The target was the tRNA-binding domain of methionine-tRNA ligase from Methanosarcina acetivorans.

Target sequence: DFAKLDIRVGKVLFVEPVKKSRKLLRVEVDIGEEKPRQLVAGMASYYTSEELVGKYVVVLANLKPAKLCGVESNGMMLAADDGGAIVAALMPDKEIKPGSRIR

Starting minibinder sequence: MNLIEQFIKESVEEGYIPDTEETLNDLRGAMENVMKFSSKGVQKMLARHILFLIAVDDKYVNPMMDIFERLLNQ

Predicted starting complex, target first:
Amino acid sequence: DFAKLDIRVGKVLFVEPVKKSRKLLRVEVDIGEEKPRQLVAGMASYYTSEELVGKYVVVLANLKPAKLCGVESNGMMLAADDGGAIVAALMPDKEIKPGSRIR
Amino acid sequence: MNLIEQFIKESVEEGYIPDTEETLNDLRGAMENVMKFSSKGVQKMLARHILFLIAVDDKYVNPMMDIFERLLNQ
Repeated sequence: DFAKLDIRVGKVLFVEPVKKSRKLLRVEVDIGEEKPRQLVAGMASYYTSEELVGKYVVVLANLKPAKLCGVESNGMMLAADDGGAIVAALMPDKEIKPGSRIR
Repeated sequence: MNLIEQFIKESVEEGYIPDTEETLNDLRGAMENVMKFSSKGVQKMLARHILFLIAVDDKYVNPMMDIFERLLNQ
């Protein structure tokens, strides 16, 4: 399907809840492209919008767009979970340039 | 039998996802994208992400993954 996965660091620029969903956040991230990417993330129960804005996260960038509750998602914010009870976004432990690749 | 349709059917029957046209269409579209990858490991990773977006409750993600993995291995 793909030659390889395109995974990058992104800086979260904007977060808001998705209308009619208690689980979904609409997130705009800078992954080093000309314009920010819009993503949908299932983290509303674990993060407030304020907690995520300004954070550096890990984004899978080479997925075809998907729609979720009427909102288009152009990528995936990576997270770890412990079987559905706790979700944690993957974040680098140091600041690094948006668009930096994961190896 | 279409893997994605069987997955949706079983997930609805168990009550793991909302039984609305919007949710079922969202899940179908997202899983069609997942299935375009050739690696089962990648497919499982991506599916798990999608299920956290769709499931009625996050605790249902693992049971849904059990269904998906069973269907993948047929």

All structures and binding outcomes described here were computed, not measured.

Where E22K was made, the binder's predicted affinity slipped. Glu22, in the binder's second helix, had only grazed target Cys69 and Gly70, yet with lysine there the complex could not be modelled reliably. Such light contact did not explain the cost of reversing the charge, and the starting sequence remained the working design.

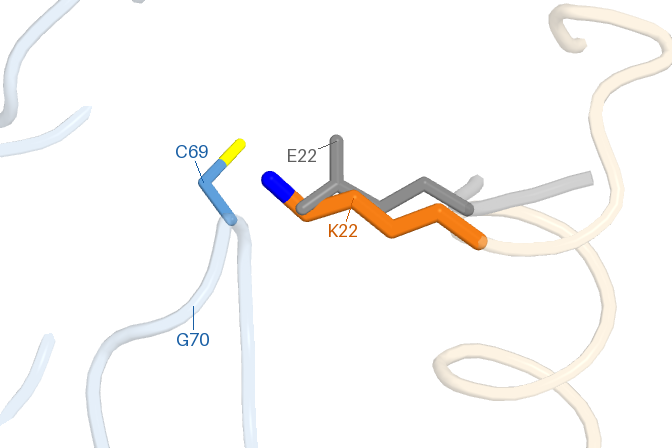
E22K is shown near target Cys69 and Gly70, with the old side chain gray, the new one orange and target residues blue. These views use one predicted model apiece and draw its polar contacts as dashes; some don't hold up in repeat predictions, and the text doesn't count them.

With D26P in the mutant, the working design was predicted to be the better binder. Asp26, also in helix 2, had hydrogen-bonded to the backbone of target Cys69, whereas the mutant gave no dependable pose. Proline has no polar side chain and tends to distort helices, and either could have mattered.

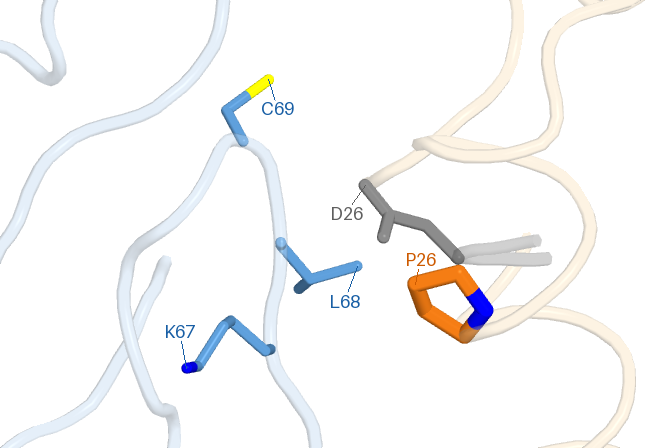
D26P is shown with target Lys67, Leu68 and Cys69.

Binding after D26G was computed to be reduced. Glycine lost the hydrogen bond and only brushed target Lys67 and Leu68. New contacts from binder Glu22 to target Cys69 and Gly70, and from binder Asn33 to target Lys64, did not compensate, suggesting that the aspartate's bond helped anchor helix 2.

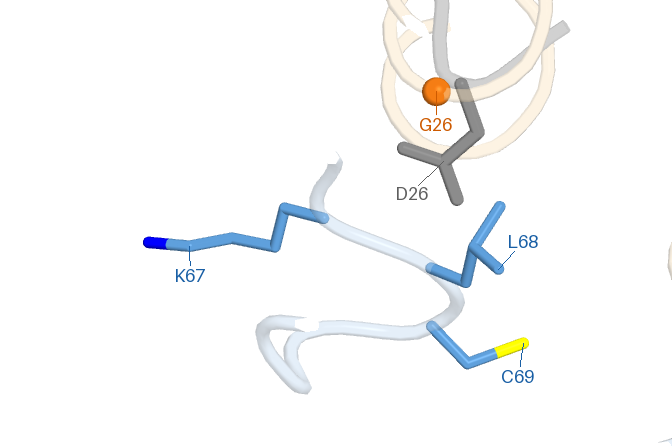
D26G is shown with target Lys67, Leu68 and Cys69.

Where A55R was introduced, modelled affinity fell. Ala55, in the binder loop after helix 3, had used its backbone to hydrogen-bond with target Lys23. Arginine lay against target Cys69 instead, the bond to Lys23 passed to binder Ile54, and binder Asp58 lost its hydrogen bond to target Tyr46. The bulky side chain may have shifted this loop.

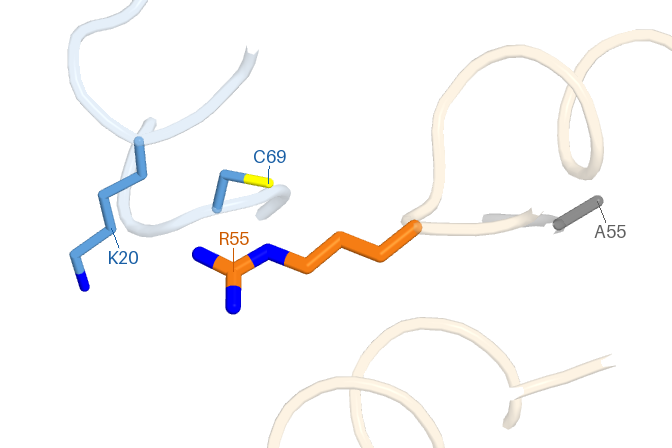
A55R is shown with target Lys20 and Cys69, the old binder laid onto the new pose.

Set against N33K, the working design remained the stronger predicted binder. Asn33 in helix 2 had hydrogen-bonded to the backbone of target Pro65. Lysine kept such a bond and added packing against target Lys64 and Pro65, so lost contact was not the explanation. A positive charge beside Lys64 may have been unfavorable.

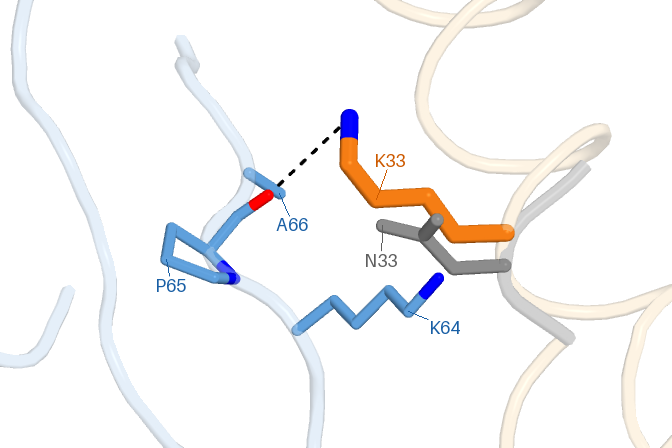
N33K is shown with target Lys64, Pro65 and Ala66.

Predicted binding after D26I was weaker. No trustworthy pose emerged once isoleucine replaced the aspartate that bonded to target Cys69. Like proline and glycine, isoleucine offers no side-chain hydrogen bond, which pointed to a shared cause for these losses.

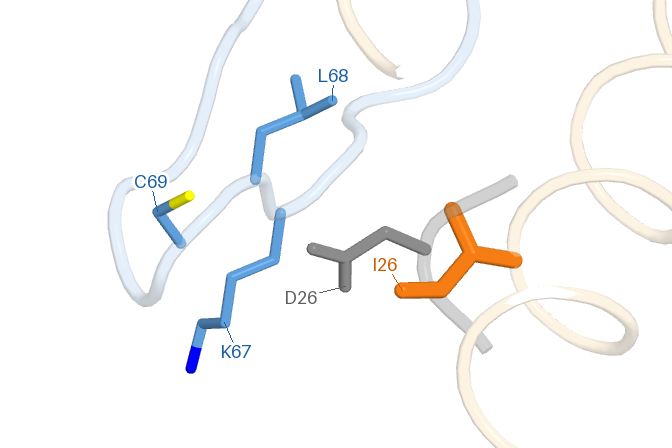
D26I is shown with target Lys67, Leu68 and Cys69.

Where I50V was made, predicted affinity climbed. Ile50, in helix 3, had made no consistent contact with the target, while valine lightly touched target Met76. Binder Leu46 also gained packing against target Leu60, as did binder Asn33 against target Lys64. Trimming one carbon may have let the helix settle more comfortably, and this mutant became the working design.

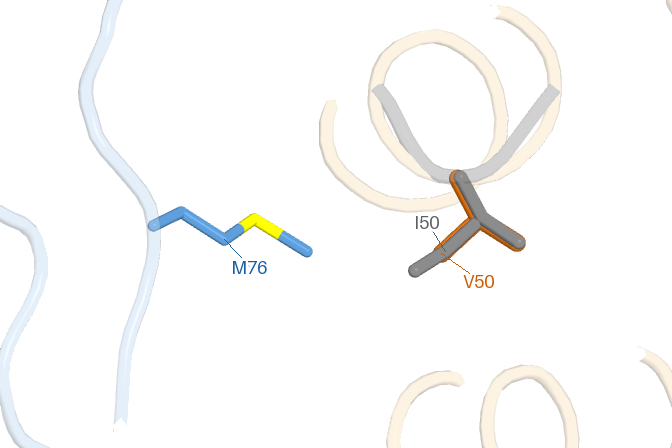
I50V is shown with target Met76.

Once L53M was added, the working design was outperformed in the predictions. Leu53 in helix 3 had rested against target Leu24, Ala41 and Leu68. Methionine kept those partners and also reached target Val40, while binder Phe52 gained contact with target Val87. A longer, flexible side chain seemed to fill this hydrophobic pocket better, and L53M was carried forward with I50V.

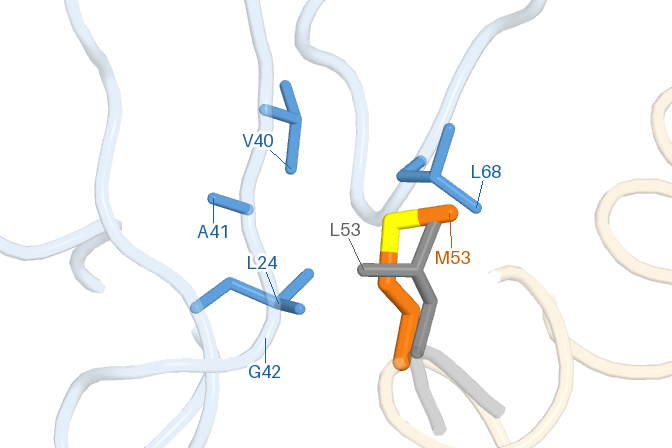
L53M is shown with target Leu24, Val40, Ala41, Gly42 and Leu68.

Computed binding after L51M was essentially unchanged. At this helix 3 position, leucine and methionine alike only skimmed target Lys23, which may explain the tolerance. Binder Met53 lost contact with target Ala41 and binder Ile54 with target Leu68, but binder Lys36 no longer sat near the like charge of target Lys64. The mutation was not kept.

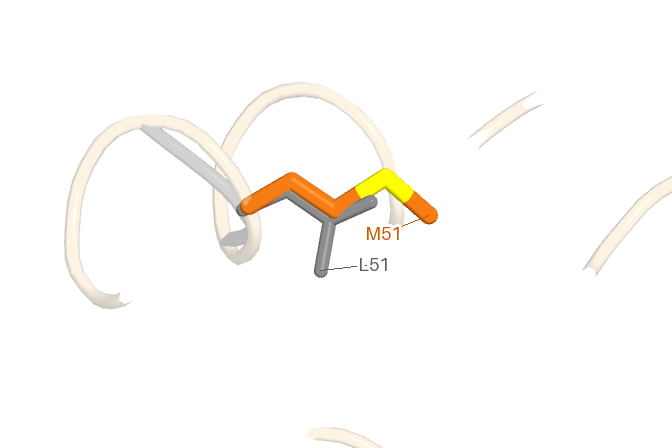
L51M is shown with no target residue close enough to be drawn.

Where M53V was made, predicted affinity dropped sharply. Valine still touched target Leu24 and Leu68 but no longer reached Val40 or Ala41. Binder Glu22 also lost a salt bridge to target Lys20, and binder Asn33 lost its hold on target Lys64 and Pro65. Taken together, valine, leucine and methionine suggested that this pocket rewarded reach as well as hydrophobicity, and Met53 stayed.

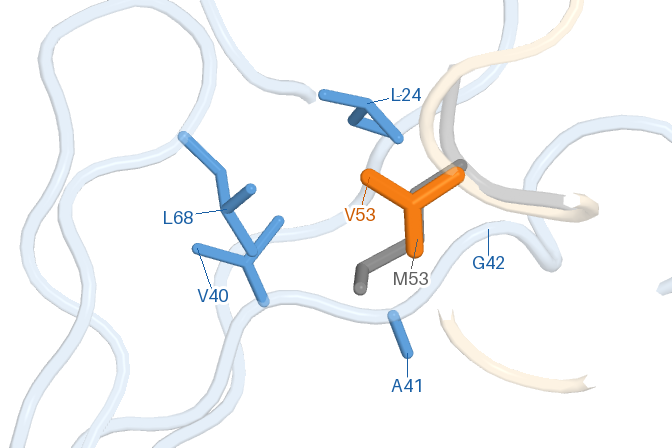
M53V is shown with target Leu24, Val40, Ala41, Gly42 and Leu68.

With L46H, the mutant roughly matched the working design in modelled binding. Leu46 in helix 3 had packed against target Leu60 and Met76. Histidine leaned on target Leu63 instead, while binder Met45 took up contact with Met76. The exchange appeared even, and leucine was retained.

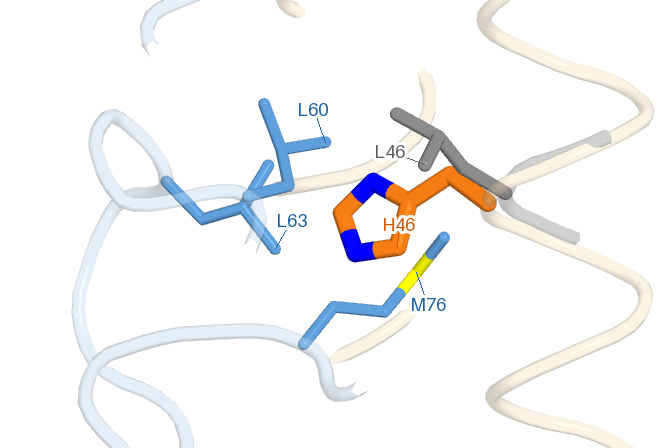
L46H is shown with target Leu60, Leu63 and Met76.

Binding after I54Q was predicted to be greatly reduced. Ile54, at the end of helix 3, had lain against target Leu68, and the glutamine mutant could not be placed with confidence. A polar amide was probably a poor partner for that leucine.

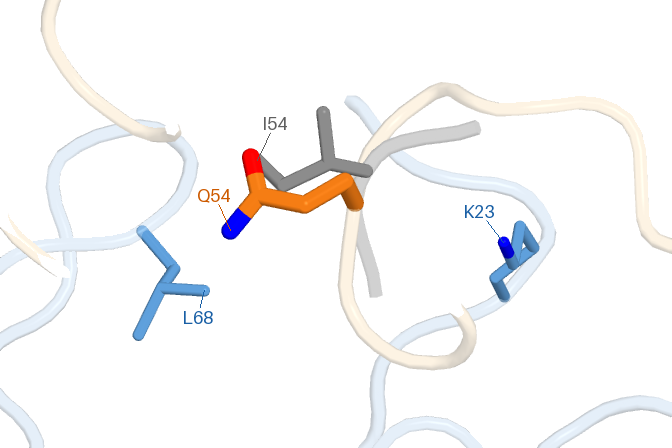
I54Q is shown with target Lys23 and Leu68.

Where D58K was introduced, computed affinity fell steeply. Asp58 in helix 4 had formed a salt bridge with target Lys23 and a hydrogen bond with target Tyr46. Lysine traded both for packing and a hydrogen bond at the backbone of target Gly84. The bonds from binder Phe52 to target Lys23 and from binder Asn33 to target Pro65 also disappeared. Replacing the acidic partner of Lys23 with a like charge was the likely cause.

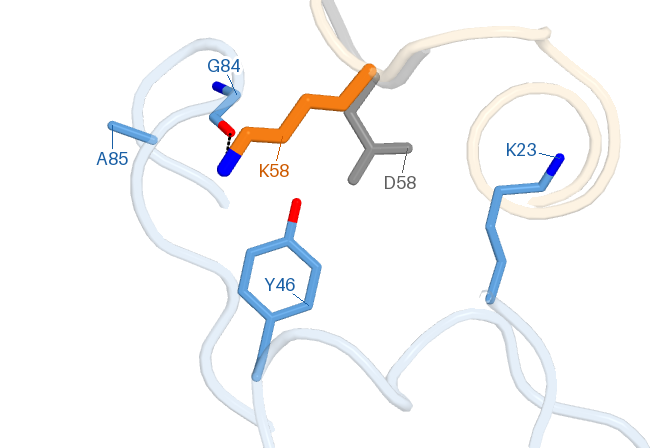
D58K is shown with target Lys23, Tyr46, Gly84 and Ala85.

When L24K went in, the mutant surpassed the working design in predicted binding. The binder's own Leu24, in helix 2, had no lasting contact with the target, and neither did the lysine. Elsewhere, binder Asn33 lost its bond to target Pro65 and binder Leu46 its packing against target Met76, so the contacts did not explain the gain. L24K joined I50V and L53M in the working design.

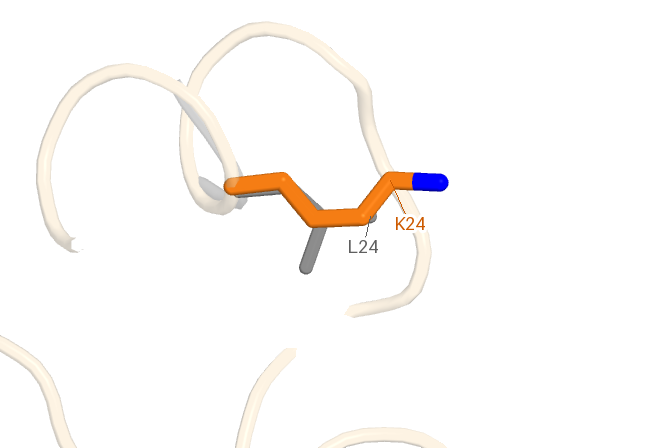
L24K is shown with no target residue close enough to be drawn.

Modelled binding after D26P, now made in this updated design, was much weaker. Here binder Asp26 had packed against target Leu68 as well as bonding to the backbone of Cys69. Proline again left no reliable pose, suggesting that the accumulated mutations had not made the aspartate dispensable.

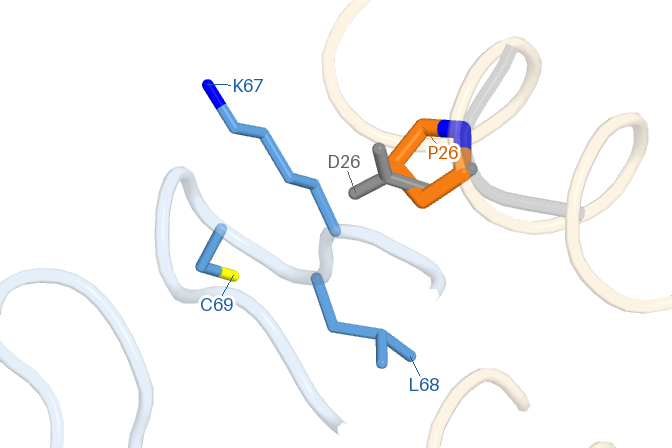
D26P is shown with target Lys67, Leu68 and Cys69.

Where V50A was made, predicted affinity plunged. Alanine gave up valine's light touch on target Met76. Binder His49 lost its packing against target Leu78 and its hydrogen bond to the backbone of Ala79, while binder Leu46 swapped target Leu60 for Met76. New packing of binder Asp58 against target Tyr46 did not make up for this. With both isoleucine and alanine ranking below it, valine seemed to have the size that best seated helix 3, and it was kept.

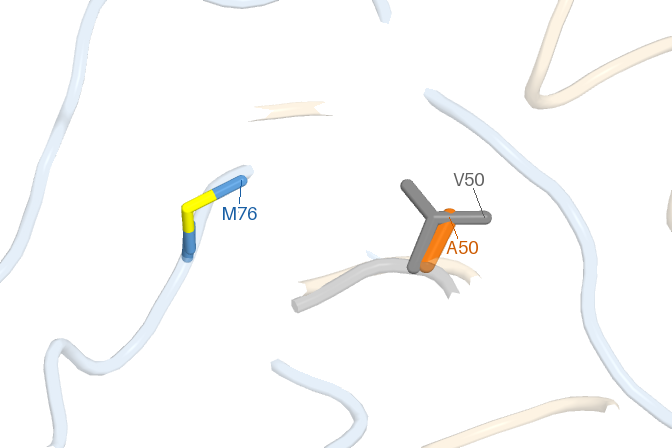
V50A is shown with target Met76.

The best design overall carried L24K+I50V+L53M. It was predicted to bind far better than the starting sequence, and its interface was modelled with confidence.

Final sequence: MNLIEQFIKESVEEGYIPDTEETKNDLRGAMENVMKFSSKGVQKMLARHVLFMIAVDDKYVNPMMDIFERLLNQ

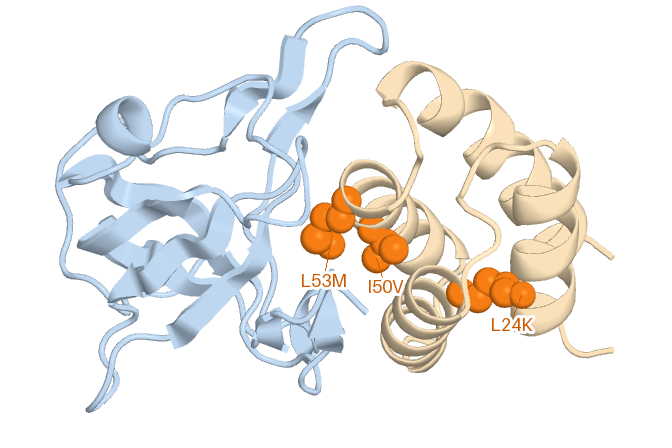
The whole final complex is shown with the target pale blue, the binder pale orange and the side chains changed by L24K+I50V+L53M as orange spheres.

The predictions favored a binder whose third helix brought well-sized hydrophobic side chains to the target: a long methionine at 53 for target Leu24, Val40 and Ala41, a nonpolar isoleucine at 54 for target Leu68, and a compact valine at 50. They also favored two aspartates, Asp26 for the backbone of target Cys69 and Asp58 for target Lys23 and Tyr46. Alanine was preferred at 55, where the backbone bonded to target Lys23, as were neutral asparagine at 33 beside target Lys64 and, away from the interface, lysine at 24.

Other binder residues contributed to the final model but were never varied. Phe37 covered target Leu5 and Leu63, Arg48 paired with target Asp81, His49 met target Met76, Leu78 and Ala79, and Phe52 contacted target Lys23, Asp81 and Val87. Binder positions 46 and 51 each tolerated the one substitution tried. The predictions argued against lysine at 22, 33 or 58, arginine at 55, replacing Asp26, making position 54 polar, and shrinking 53 to valine or 50 to alanine.